A glutamate sat among the mostly hydrophobic strands of the target site, a charged spot beside a stretch of backbone open to strand pairing. The target was a DUF72 domain-containing protein from Carnobacteriaceae, and the sequence used may cover just one domain.

Target sequence: MITIGLTGWSDHETIAPDQKRKLPDYAGHFPVVELDTSFYAIPSEKNVQRWLVLTPEEFQFIPKAYGPMTTHARRPEETRSLDELFALYLKVFRPMVESNKVKAFLFQFPPLFSCVRENVDYLRKVRKLMGDLPIAVEFRHKSWFAEEFKEGTLQFLSDMHFINVVVDQPQTPDNSVPFVPV

Starting design, a 93-residue minibinder: MKKEELKKLIKELQEIFENENEVDPSEIIKKLAKILQKLVDQNPELEEILLEHAKSLRARIIRHGGEIYIMFSPDSLESLKKLINAMLEKAES

Structure prediction before any mutation:
């Protein structure tokens, strides 16, 4: 079964006249949304509660992990430890998890995140810090699905209970990931 | 898919494209995504076409168990048009 959603509930100027209705209007047409703004900042607890109130009980979110949690470069003012970031992120999203409205957390890793032991160990740490919560992993480095590593990568994702994310992207030597269904 | 339902979807799609320049692109994408959902719900064989064309979608495909989630960017209008046309051609054959 295929379910279709968008990477946001749109905030274009032509539909801005009723700001209170943007998310409820989206949720009237789609059962799921990918929340990308959480990549740039961990949202407030107030915003998460508002999103829950504005959507039906069966509605699902796919929150993107905050950038530093996926090894993306930190802004200089971001001085919190990794453990503090995971704890805060999980705290603000806990009401959404408890409402059964998180389909999966999207962990999109940067293009330099290659298939080496240090990065595999980091993925084990992610599994531990997230507990049993559903995690969708998106790799951007080709090494994860190179022929010599492909079966090991798929087995590792299965063992960690990670969902493999497939993304259309240009094929270049160092920053491409081939389409691989899981 | 019933022939009458396919005709309704084609007519709805034609109206969207005829009025495309008169409405917000984000509203066009929402309407096209709803048509795509109806096509896939009524025509399970079209799932394979969707997955084969994943590279042109600029979308995330999330597979978990028997569930597949396809998340489109609002900027994916032209890729979505091409996909829907390819799926309609397959459904008519």
């Amino acid at each position: 079964m295929i379910t279709i959603g968008l990477t946001g509930w749109s905030d274009h100027e032509t539909i801005a006249p009723d700001q209170k209705r943007k998310l409820p209007d989206y949720a009237g047409h789609f059962p799921v949304v990918e929340l990308d703004t959480s990549f740039y900042a961990i949202p407030s607890e107030k915003n998460v509660q508002r999103w829950l109130v504005l959507t039906p009980e069966e509605f699902q979110f796919i929150p993107k992990a905050y950038g530093p949690m996926t090894t993306h470069a930190r802004r200089p003012e971001e001085t919190r430890s990794l453990d503090e970031l995971f704890a805060l992120y999980l705290k603000v999203f806990r009401p959404m998890v408890e409402s059964n409205k998180v389909k999966a957390f999207l962990f999109q890793f940067p293009p330099l995140f290659s298939c080496v032991r240090e990065n595999v160990d980091y993925l084990r740490k992610v599994r531990k810090l997230m507990g049993d919560l559903p995690i969708a992993v998106e790799f951007r480095h080709k090494s994860w699905f190179a022929e010599e590593f492909k079966e090991g990568t798929l087995q590792f994702l299965s063992d960690m209970h990670f969902i493999n994310v497939v993304v259309d992207q240009p094929q270049t030597p160092d920053n491409s990931v081939p389409f691989v269904p899981v | 898919m019933k022939k009458e339902e396919l005709k309704k979807l084609i007519k709805e799609l034609q109206e969207i494209f005829e009025n495309e320049n008169e409405v917000d692109p984000s509203e066009i994408i929402k309407k096209l995504a709803k048509i795509l959902q109806k096509l896939v719900d009524q025509n399970p064989e079209l799932e394979e076409i969707l997955l084969e064309h994943a590279k042109s979608l600029r979308a995330r495909i999330i597979r978990h168990g028997g569930e597949i989630y396809i998340m489109f960017s609002p900027d994916s209008l032209e890729s979505l048009k091409k996909l829907i046309n390819a799926m309609l051609e397959k459904a008519e054959s």

Every structure and outcome here was a computational prediction, not a measurement made at the bench. In the starting model, the binder's two strands paired with target strands, while its second and third helices lay against the neighboring surface. Each step was made on the best design so far and compared with it.

Step 1, M71I in the binder's second strand, was predicted to be neutral. Methionine had rested on target G5, L6, V32, V33, E34 and I62. The shorter, branched isoleucine gave up both valines and picked up T7, apparently an even trade. M71 stayed.

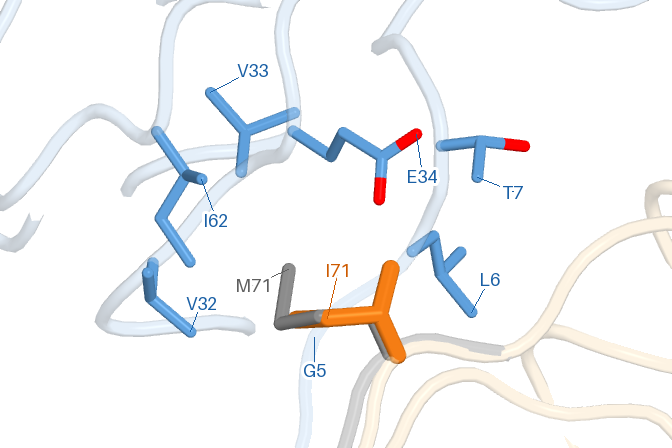
M71I with target G5, L6, T7, V32, V33, E34 and I62, showing the old side chain in gray, the new in orange and the target in blue. Here and below, any dashes link polar atoms that lie close in one sampled model; some don't hold up in repeat predictions, and the text doesn't count them.

Step 2 combined L50H in the third helix with E67L in the second strand, and was far inferior by the score. Binder L50 had leaned on target I2, and E67 had formed a salt bridge with target K103. The variant could not be placed reliably, so its contacts were unknown. A polar histidine may have suited the hydrophobic I2 poorly. Neither substitution was kept.

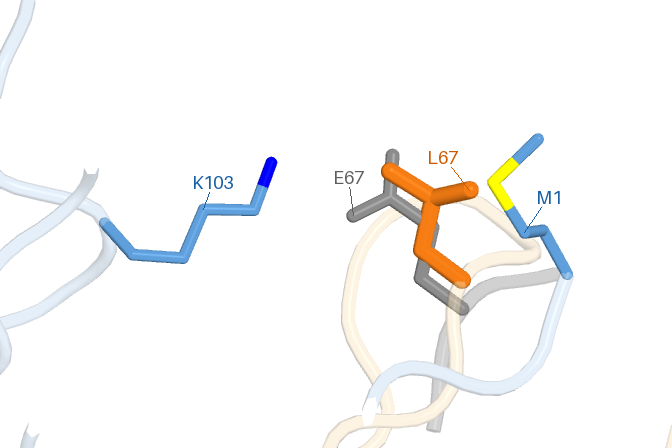
E67L with target M1 and K103.

Step 3 tried E67Q alone, and the predicted effect was negligible. Glutamine lost the salt bridge to target K103 and only grazed M1 and T3. That charge pair therefore seemed dispensable, casting more suspicion on L50H in step 2 without clearing leucine at position 67. E67 was retained.

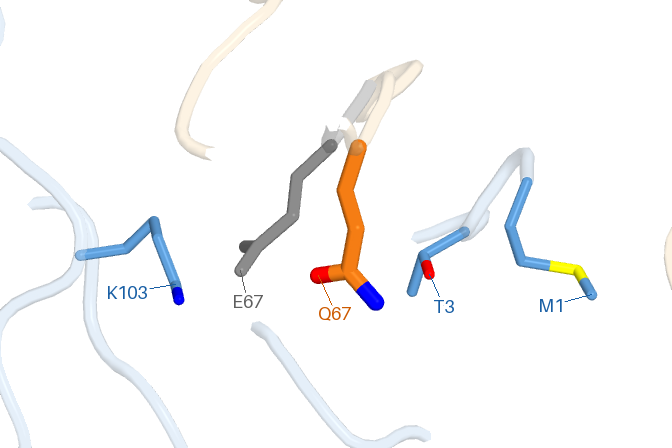
E67Q with target M1, T3 and K103.

Step 4, A54H in the third helix with Y69H in the second strand, was predicted to destabilize the complex greatly. Tyrosine had covered target T3, V32 and K103 and hydrogen-bonded to K103; the smaller histidine lost V32 and that bond. Binder H54 brushed target V166, where alanine had made no lasting contact. Either lost coverage or added bulk could have been responsible, and both substitutions were dropped.

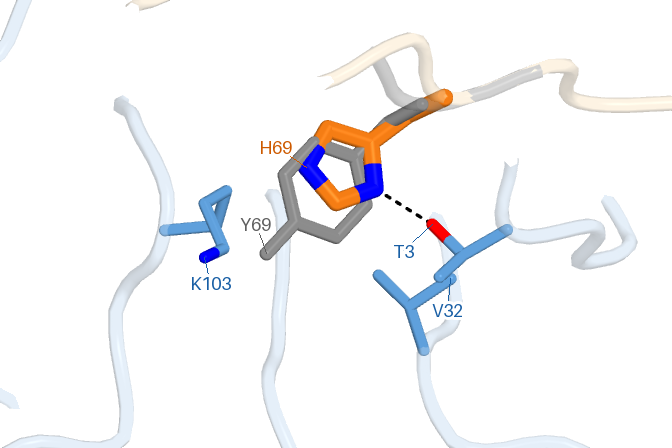
Y69H with target T3, V32 and K103.

Step 5, L57R in the third helix with F72A in the second strand, underperformed severely in silico. Binder L57 had only skimmed target D168, but F72 had pressed against target I4 while its backbone bonded to G5 and T7. No dependable binding arrangement emerged for the variant. Removing the ring may have undermined the strand pairing, though the arginine could also have disturbed the fold. The starting design stood.

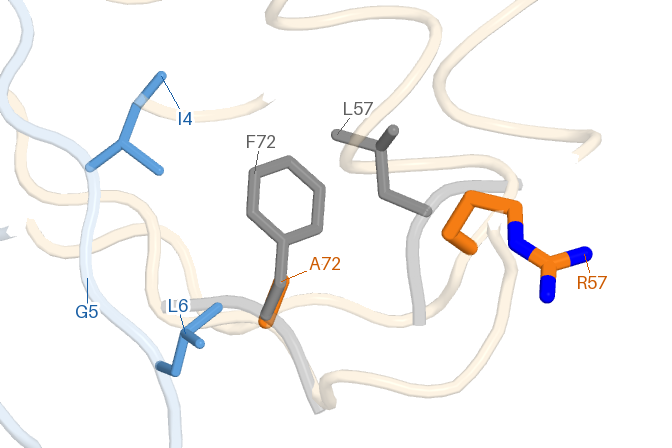
F72A and L57R with target I4, G5 and L6.

Step 6, R58G in a loop with R63L in the first strand, was predicted to be beneficial. Both arginines had made only glancing contacts, R58 with target D168 and R63 with target I163, N164 and V182. Glycine made no stable contact, while L63 gained a backbone hydrogen bond to target N164. Since that bond involved no side chain, the pair may have helped the strand settle against the target. Both were carried forward.

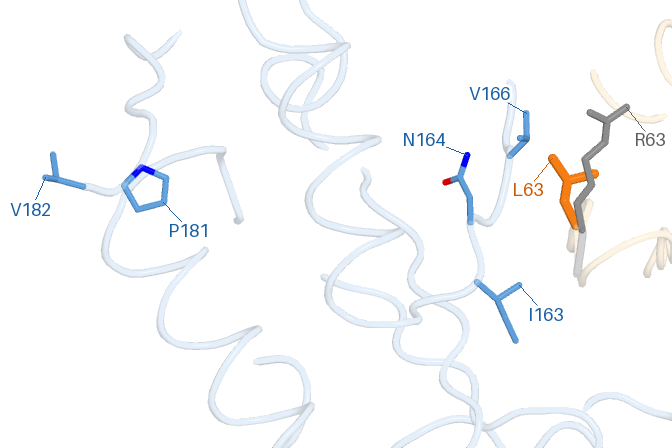
R63L with target I163, N164, V166, P181 and V182.

Step 7 paired K55I in the third helix with R60H in the first strand, and the predicted effect was negative. Binder I55 added target F179 to lysine's contacts with V166 and D168. Binder R60, however, had formed salt bridges with target E34 and E138 and lain along L106 and V165, whereas histidine managed only a hydrogen bond to E34. Losing arginine's reach and charge probably outweighed any gain, and the pair was discarded.

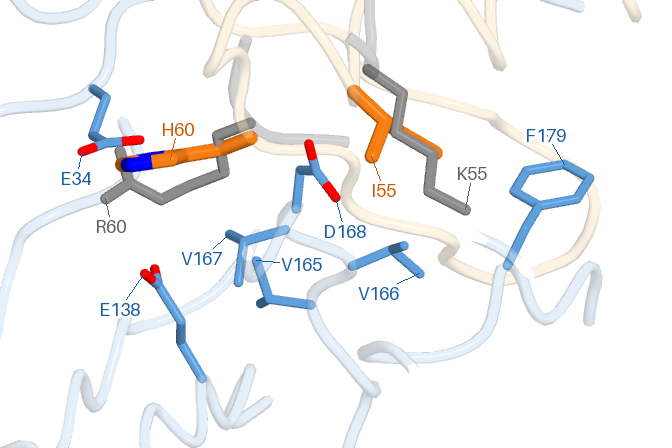
R60H and K55I with target E34, E138, V165, V166, D168 and F179.

Step 8, L36Y in the second helix with H64W in the first strand, was predicted to be strongly deleterious. Tyrosine met target I4 as leucine had, and tryptophan spread from target I163 onto K103, A104 and P134. Elsewhere, binder Q37 stopped resting on target I4, binder L50 left target I2, and the backbone bond to target N164 disappeared. The larger rings may have pushed the interface out of alignment. Neither was kept.

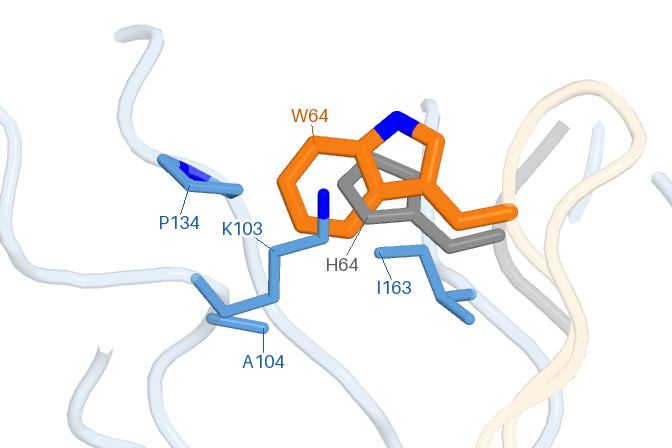
H64W with target K103, A104, P134 and I163.

Step 9, K34L in the second helix, outperformed the best design so far in silico. Lysine had touched target H29 and hydrogen-bonded to it; leucine gave up the bond and nestled against both H29 and F30. This single substitution suggested that the two rings were better served by a nonpolar partner. L34 was carried forward.

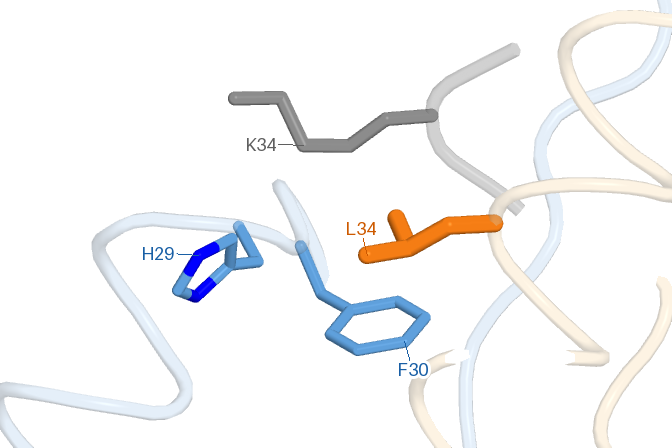
K34L with target H29 and F30.

Step 10, S73N in a loop with K90V in the fourth helix, was inferior by the score. Binder position 73 grazed target T7 before and after, and position 90 had no regular partner on the target either way. The contacts did not explain the result, and both substitutions were set aside.

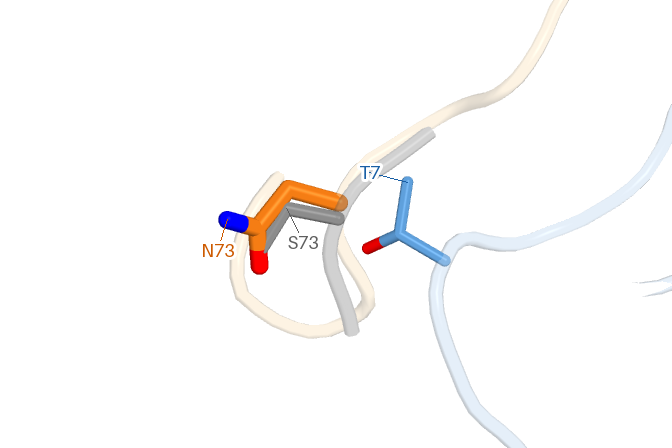
S73N with target T7.

Step 11, L34K with E47K in the third helix, was predicted to destabilize the complex. The restored lysine kept target H29 but lost F30, while binder position 47 stayed on target I2 despite its reversed charge. This agreed with step 9, although E47K may have contributed, and binder L51 also shifted from target I2 to F179. L34 and E47 remained.

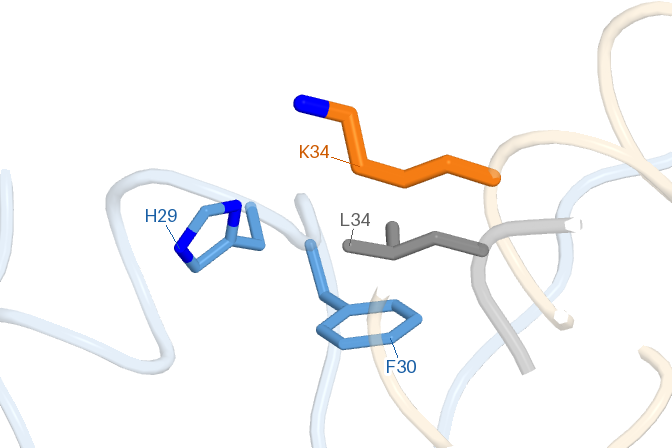
L34K with target H29 and F30.

Step 12 joined Q37F in the second helix to E48Q in the third, and the predicted effect was sharply negative. Binder Q37 had hydrogen-bonded to the backbone of target I2 and I4. Phenylalanine lay over I2, T3 and I4 but had no polar group to replace those bonds. As binder position 48 made no lasting contact in either form, the lost bonds were the likelier cause. The pair was rejected.

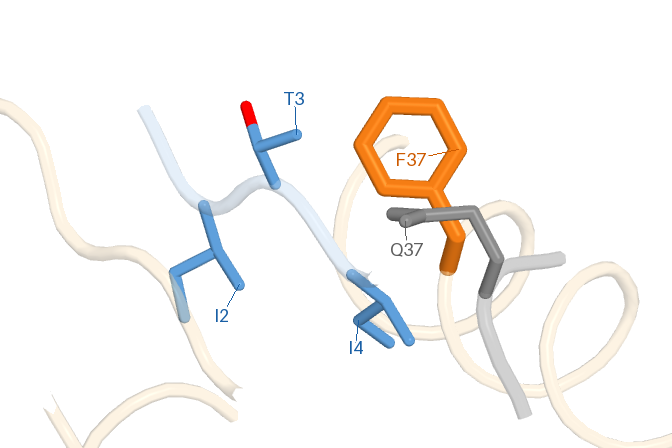
Q37F with target I2, T3 and I4.

Step 13, H64D with S76M in a loop, was superior by the score. Aspartate preserved histidine's contact with target I163 and added a salt bridge to K103, and binder G66 gained a backbone bond to target M1. Neither residue at position 76 engaged the target steadily, so the new charge pair was the more plausible explanation, though it was not tested alone. Both were carried forward.

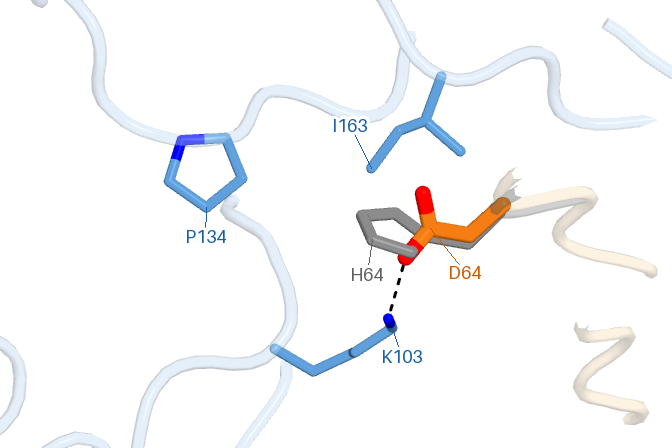
H64D with target K103, P134 and I163.

Step 14, K30F in the second helix with I61V in the first strand, was predicted to be neutral. Lysine had touched target F30 and bonded to the backbone of W9; the new ring lost that bond but also reached target R21, Y26 and H29. Valine kept isoleucine's backbone pairing with target V166 without its side-chain contact. Gains and losses may have cancelled, and neither substitution was adopted.

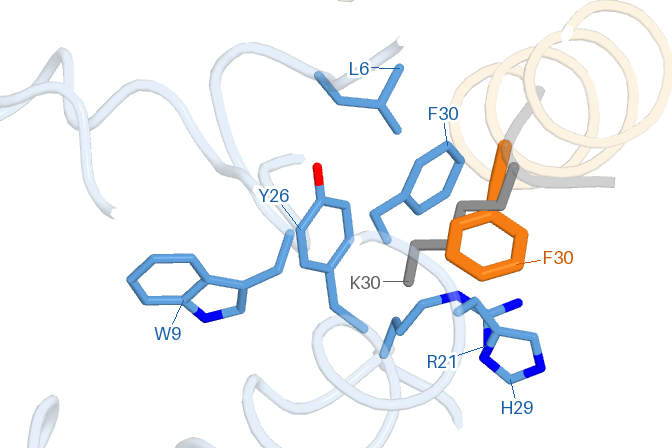
Binder K30F with target W9, R21, Y26, H29 and F30.

Step 15, K55L with S56K in the third helix, performed about the same in silico. Leucine added target V167 to the existing contacts with V166 and D168, and binder position 56 still only skimmed target D168. The new lysine formed no salt bridge there, perhaps explaining why moving the charge achieved little. The best design so far was unchanged.

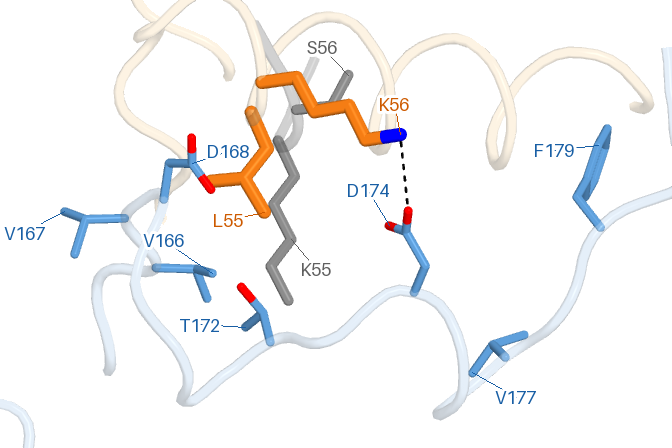
K55L and S56K with target V166, V167, D168 and F179.

Step 16, L34M with D41S in the second helix, was predicted to be deleterious. Methionine touched target H29 and F30 as leucine had, while serine lost aspartate's faint contact with target I2. Binder K30 exchanged its bond to target W9 for a salt bridge with D25. These changes identified no clear cause, and both substitutions were dropped.

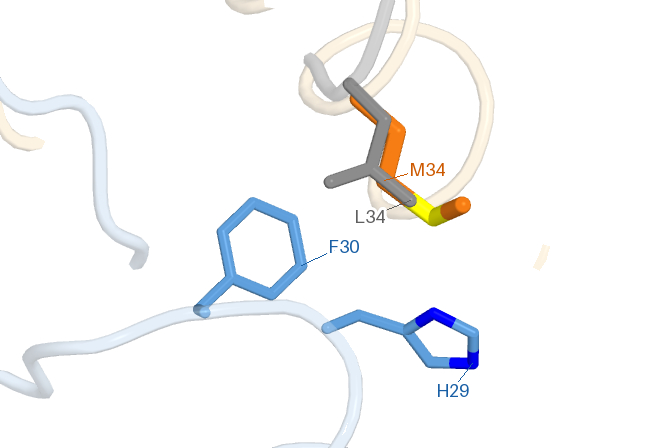
L34M with target H29 and F30.

Step 17, D41H alone, underperformed in silico. A glancing contact with target I2 became an equally faint one with M1, too little to explain the result. Both variants lacking binder D41 had fared worse, hinting that its negative charge mattered. D41 was kept.

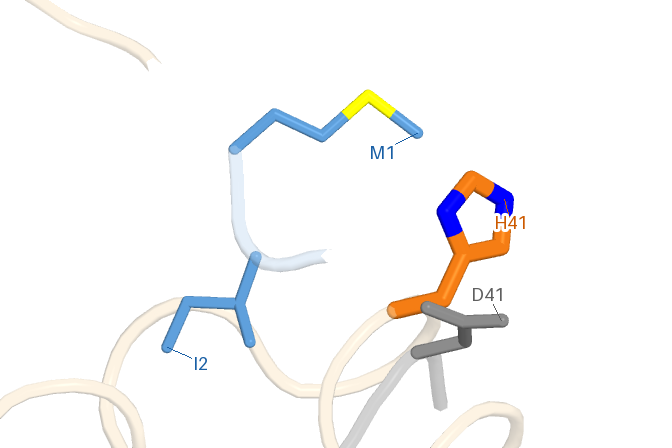
D41H with target M1 and I2.

The best design overall came from step 13. It carried K34L, R58G, R63L, H64D and S76M, was far superior to the start by the score, and had a confidently predicted interface.

Final sequence: MKKEELKKLIKELQEIFENENEVDPSEIIKKLALILQKLVDQNPELEEILLEHAKSLGARIILDGGEIYIMFSPDMLESLKKLINAMLEKAES

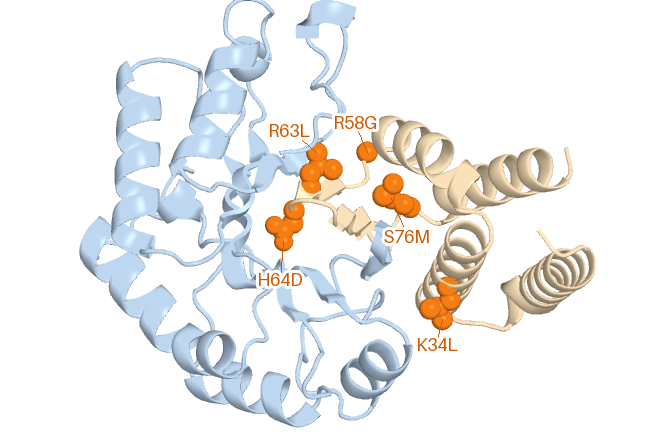
The final complex, with the target in pale blue, the binder in pale orange and side chains that differ from the start as orange spheres.

The predictions favored a binder that paired backbones with the target in two places: binder G66, I68, I70 and F72 along target M1 to T7, and binder I61 and L63 with target V166 and N164. Around these they favored nonpolar side chains, most clearly leucine at 34 against target H29 and F30, with methionine or isoleucine equally acceptable at 71. Paired substitutions also supported keeping leucines at 36 and 50 and aromatic rings at 69 and 72.

The favored polar groups, likewise inferred from pairs, were glutamine at 37 for the target backbone, arginine at 60 for target E34 and E138, and aspartate at 64 for target K103. Aspartate was also preferred at 41, while positions 30, 55 and 67 tolerated some change. The predictions argued against shrinking the aromatic anchors or putting rings in place of well-matched polar residues, since touching more of the target did not by itself improve modelled binding.